User: The target is a TRASH domain-containing protein from a Heimdallarchaeota archaeon. What site does this nanobody face?

Target: MVSELKLDSMFRIQTLLLLKKDEAMSGYDIAKELERTTGKKPSSGKLYPFLHELREKKYIEEISDDSHGARSKSSYLLTDDGFELVRELITRMSNLLEARLEQLLESCHHCGVQLYDSKVTKQFDGKELLFCCEHCMSAFIEMKNKN

Starting nanobody: QVQLVESGGGLVQPGGSLRLSCAASGSTFSSYYMGWYRQAPGKQRELVAHILSSGRTDYADSVKGRFTISRDNAKNTVYLQMNSLKPEDTAVYYCNERALGLFGGFGGGFVVINSWGQGTQVTVSS

Model: The site combines the target's N-terminal strand, V2 to L7, with a helical surface bearing acidic D81, E84 and E88 and hydrophobic L85, L89 and M93. All structures and effects here come from comparing computed models, not from measurements. Numbering runs sequentially along each chain, without an antibody scheme.

User: For the first trial, what's the effect of L52Y, G101S, F103L and I113T on binding?

Model: Neutral, as predicted, so the starting design remains the baseline. In CDR2, Y52 adds a hydrogen bond to target D81 and rests against target E84. In CDR3, S101 loses a faint contact with target R92, while L103 and T113 touch what their predecessors do. The extra bond brings no evident net gain.

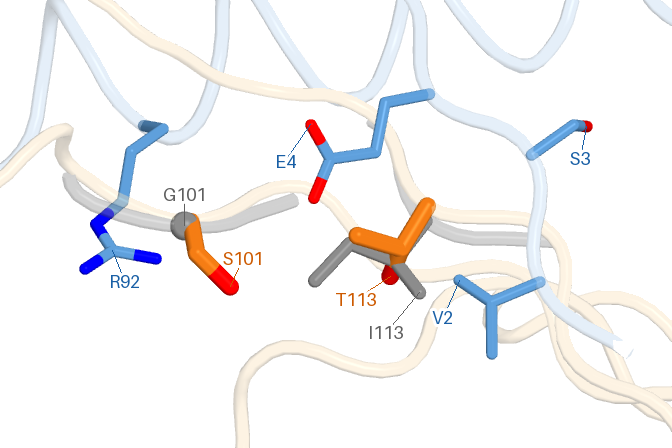
Binder I113T and G101S, with old side chains gray, new ones orange, and target V2, S3, E4 and R92 blue. Only one of the repeated predictions is pictured each time, with dashes for its possible hydrogen bonds; the text goes by what most predictions agree on, which may be fewer bonds.

User: R98K, L102S, G108R and F110A: keep or toss, binding-wise?

Model: Toss; predicted binding worsens. In CDR3, F110 nestles among target L7, I13, L89, R92 and M93, whereas alanine keeps only the backbone hydrogen bond to L7. Binder S102 also gives up target L96, while K98 retains the salt bridge to target D81. Lost hydrophobic packing is the likely cost.

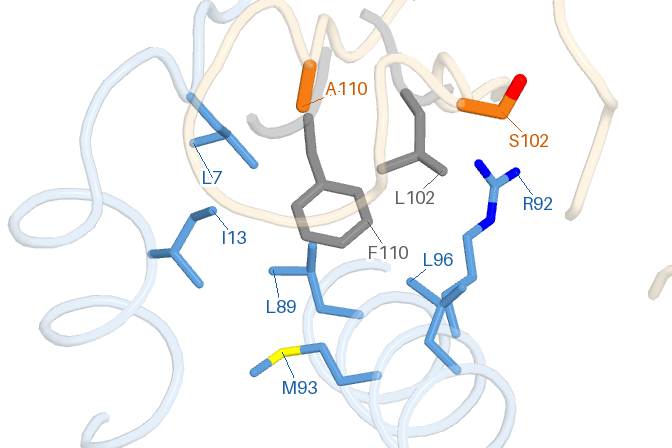
Binder F110A and L102S with target L7, I13, L89, R92, M93 and L96.

User: Would Y33R, I113T and N114E disrupt binding?

Model: Yes, modelled binding weakens. In CDR1, R33 gains a salt bridge to target D81, but the strand pairing shifts. Binder residue 114 bonds to target V2 instead of S3, its new negative charge sits near target E4, and framework W116 loses its backbone bond to target M1. These changes may outweigh the bridge in this combination.

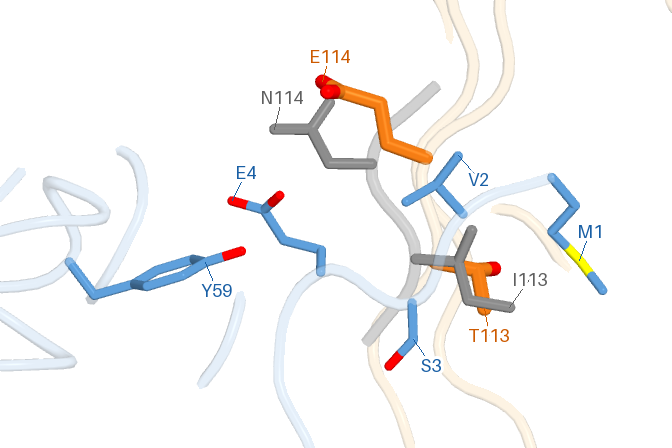
Binder N114E and I113T with target M1 to E4 and Y59.

User: Is binding preserved in the G101S, F103L and N114E variant?

Model: Preserved and improved, by prediction, making this the baseline. Here binder E114 keeps the backbone bond to target S3, L103 still lies against target D8, and V111 gains contact with target K6. Such small differences don't clearly explain the improvement.

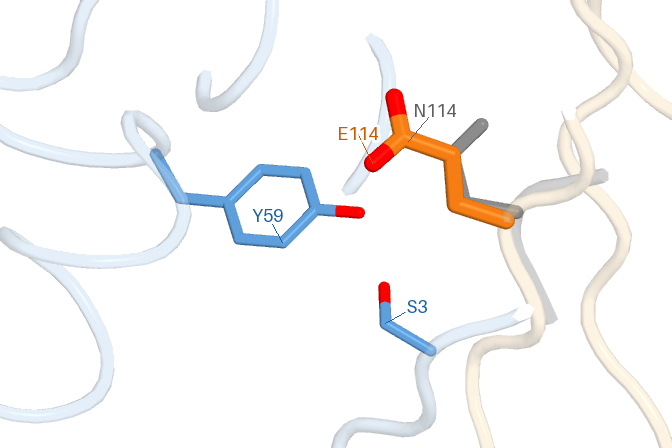
Binder N114E with target S3 and Y59.

User: What's the effect of Y32S, Y33K, S53R and S115L?

Model: Strongly negative in the model. The ring of CDR1's Y32 covers target L85 and E88, and serine reaches neither. Binder K33 gains salt bridges to target E84 and E88, while R53 finds no stable partner. The added charge pairs apparently cannot offset the losses.

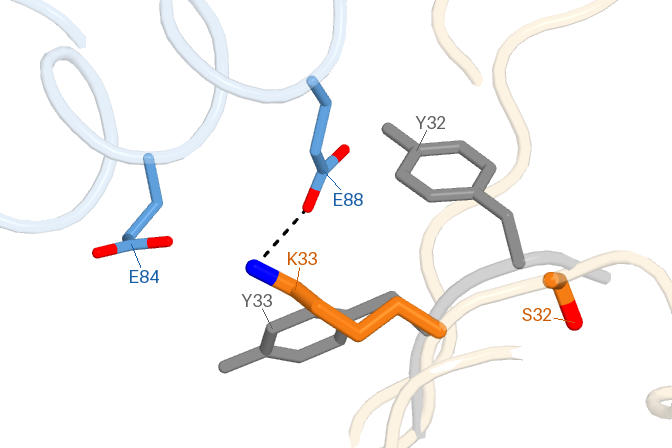
Binder Y32S and Y33K with target E84 and E88, the old binder overlaid on the new pose.

User: Keep or toss L52F, L100V, L102R and E114A?

Model: Toss; binding is expected to worsen. In CDR3, L100 reaches target E88 and L89, but the shorter valine loses L89, which may loosen the hydrophobic contact. Binder F52 still meets target E84, A114 keeps its backbone bond, and R102 only grazes target L96.

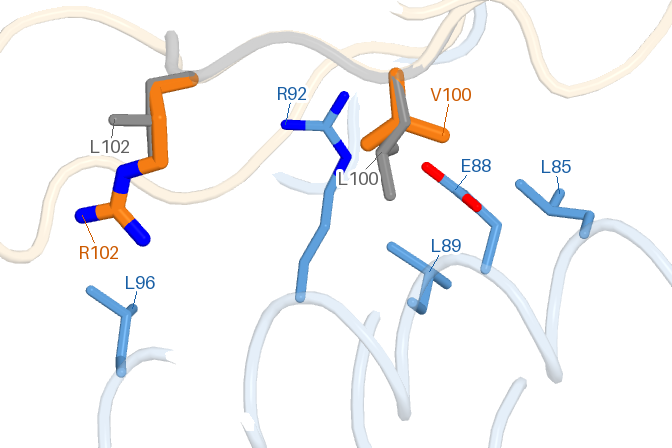
Binder L100V and L102R with target L85, E88, L89, R92 and L96.

User: Would R56Y, V111L, V112F and E114H disrupt binding?

Model: Yes, predicted binding suffers. Binder V112 fits against target L5 and L85. Phenylalanine trades the L5 packing for target L7, E88 and L89, while binder Y32 loses target L85 and binder L100 loses target L89. The ring may be crowding its neighbours, and a new hydrogen bond from H114 to target Y59 doesn't rescue the set.

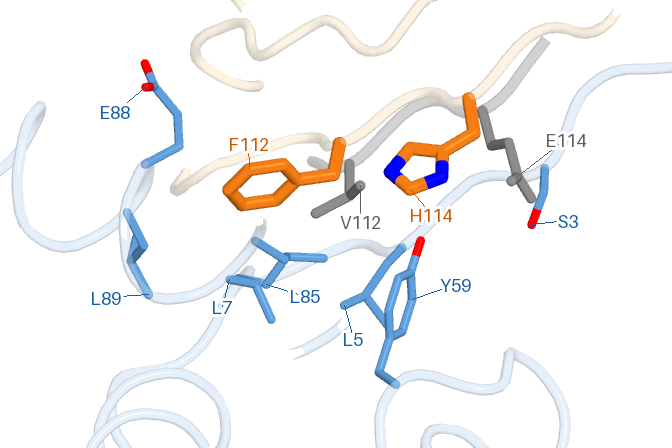
Binder V112F and E114H with target L5, L7, Y59, L85, E88 and L89.

User: Is binding preserved with Y33R, L52Y, R56S and I113T?

Model: Preserved and improved in the prediction, so all four join the baseline. Binder R33 forms a salt bridge with target D81, which Y52 also hydrogen-bonds. R56S removes a positive charge near target R87 and adds a hydrogen bond to target E84. Binder S53 and S54 now bond to target E88 and E84, respectively. T113 settles against target M1, although backbone bonds to target M1 and S3 disappear.

A network of hydrogen-bond donors plausibly suits this acidic surface. Three of these substitutions appear in earlier trials without a gain, suggesting that R56S or the combination matters.

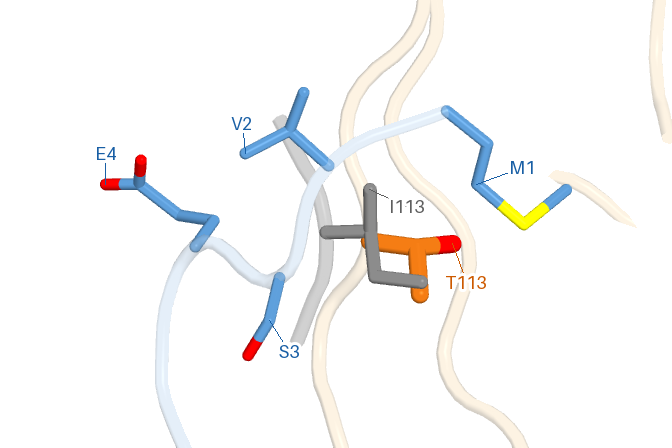
Binder I113T with target M1, V2, S3 and E4.

User: What do S56T, G108D and F110N do to binding?

Model: Negative is the prediction. Polar N110 holds on to target L7 but loses target I13, L89, R92 and M93, and D108 brings a like charge near target D8. Either could hurt. T56 preserves the hydrogen bond to target E84.

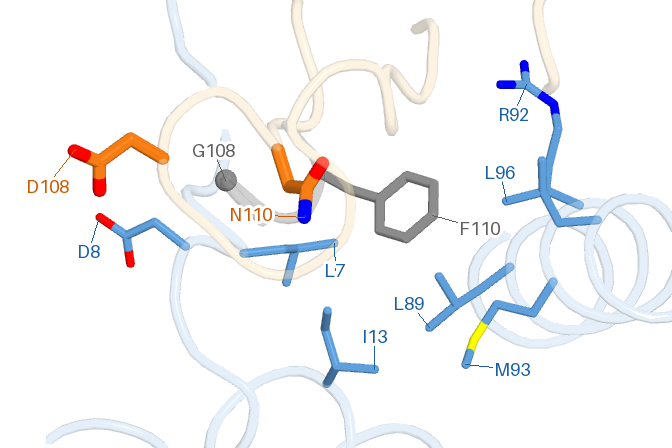
Binder F110N and G108D with target L7, D8, I13, L89, R92 and M93.

User: L103F, G108I and T113I: keep or toss?

Model: Toss; computed binding declines. Binder residues 103 and 113 still touch target D8 and M1, respectively, and I108 loses only glancing contacts with target L7 and D8. The contacts leave this result unexplained.

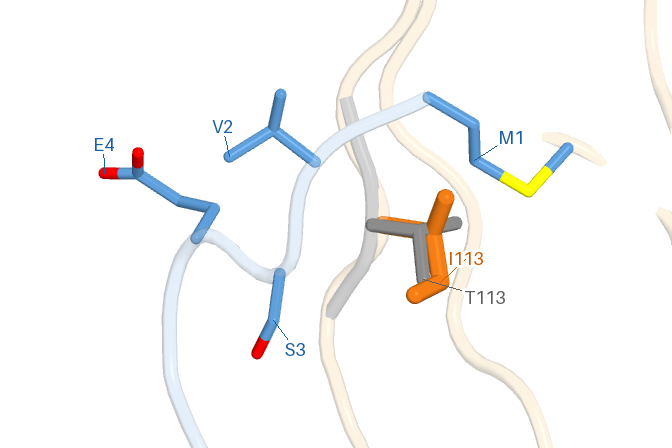
Binder T113I with target M1, V2, S3 and E4.

User: Would Y52H, S54Y and L100Q disrupt binding?

Model: Yes, severely, by prediction. In the baseline, Y52 and S54 hydrogen-bond to target D81 and E84, and L100 lies against target E88 and L89. The variant cannot be placed reliably on the target, so its contacts are unknown and no single substitution can be blamed.

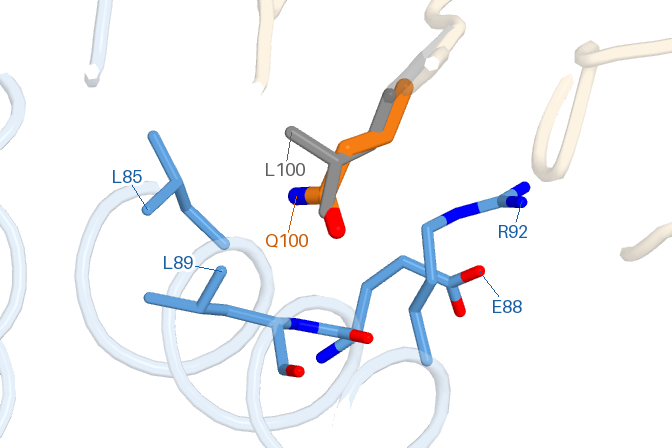
Binder L100Q with target L85, E88, L89 and R92.

User: Is binding preserved in the S54K, R98F, G108D and T113Q variant?

Model: No, predicted binding is greatly reduced. In CDR3, R98 forms salt bridges with target E4 and D81 and a hydrogen bond with target Y59, linking strand and helix. Phenylalanine can make none of these bonds. Binder positions 53, 54 and 56 also lose their hydrogen bonds, so the drop probably reflects a broad loss of polar contacts.

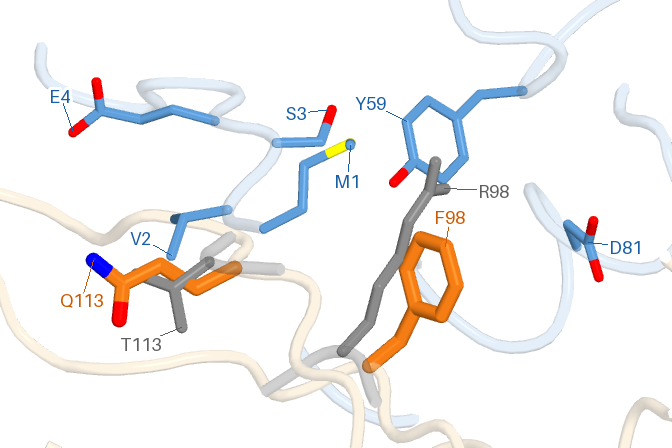
Binder R98F and T113Q with target M1 to E4, Y59 and D81.

User: What's the effect of F29S, D58N and A99S?

Model: Positive in the model, and this becomes the baseline. In CDR2, D58N removes a negative charge near target D80, plausibly easing repulsion. Binder positions 29 and 99 have no lasting target contact before or after, though they could act indirectly. Elsewhere, binder Q1 and L100 gain contacts with target M1 and L85, respectively.

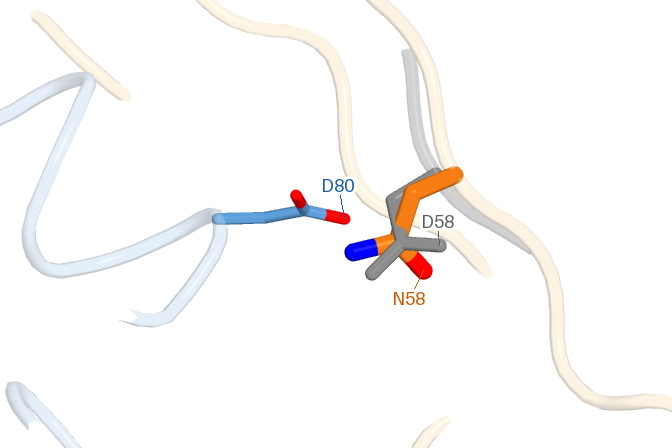
Binder D58N with target D80.

User: R33Y, Y52L, N58D and F110L: keep or toss?

Model: Toss; predicted binding worsens sharply. Reverting binder positions 33 and 52 removes their bonds to target D81. L110 keeps the backbone bond to target L7 but loses the ring's packing, hinting that hydrophobicity alone is insufficient there, though this trial doesn't isolate it.

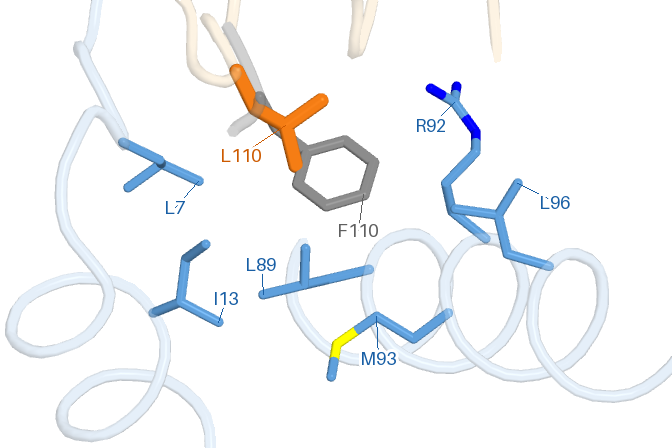
Binder F110L with target L7, I13, L89, R92, M93 and L96.

User: Would S53Q, N58D and V112L disrupt binding?

Model: Yes, modelled binding falls steeply. Binder Q53 loses serine's hydrogen bond to target E88, D58 restores the like charge beside target D80, and L112 exchanges packing against target E4 for Y59 while keeping its backbone bonds. Extra bulk and repulsion may both contribute.

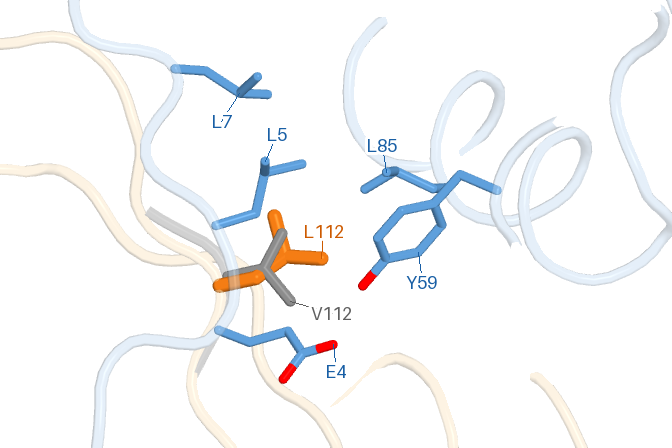
Binder V112L with target E4, L5, L7, Y59 and L85.

User: Which design is best overall?

Model: The one carrying F29S, Y33R, L52Y, R56S, D58N, A99S, G101S, F103L, I113T and N114E. It is predicted to bind far better than the start, with a confidently modelled interface.

Final nanobody: QVQLVESGGGLVQPGGSLRLSCAASGSTSSSYRMGWYRQAPGKQRELVAHIYSSGSTNYADSVKGRFTISRDNAKNTVYLQMNSLKPEDTAVYYCNERSLSLLGGFGGGFVVTESWGQGTQVTVSS

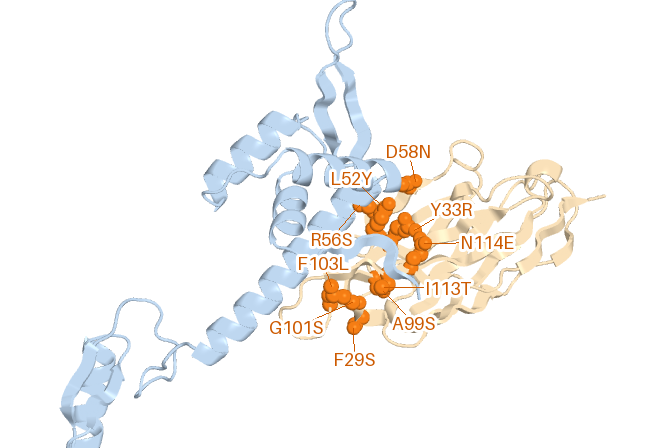
The final complex, with the target pale blue, the binder pale orange and substituted side chains as orange spheres.

User: What does this target want from a binder?

Model: The predictions favor a CDR3 that pairs its backbone with the target's N-terminal strand and covers the adjacent hydrophobic surface. That means an aromatic F110, a compact V112 and a leucine at 100, supported by CDR1's Y32.

They also favor donors facing the target's acids: binder R33, Y52 and R98 around target D81, and small serines at binder 53, 54 and 56 for target E84 and E88.

They disfavor losing the rings at binder 32 and 110, enlarging 53 or 112, removing the charge at 98, and placing like charges near target D8, D80 or R87. Because the substitutions come in groups, each of these preferences remains an inference.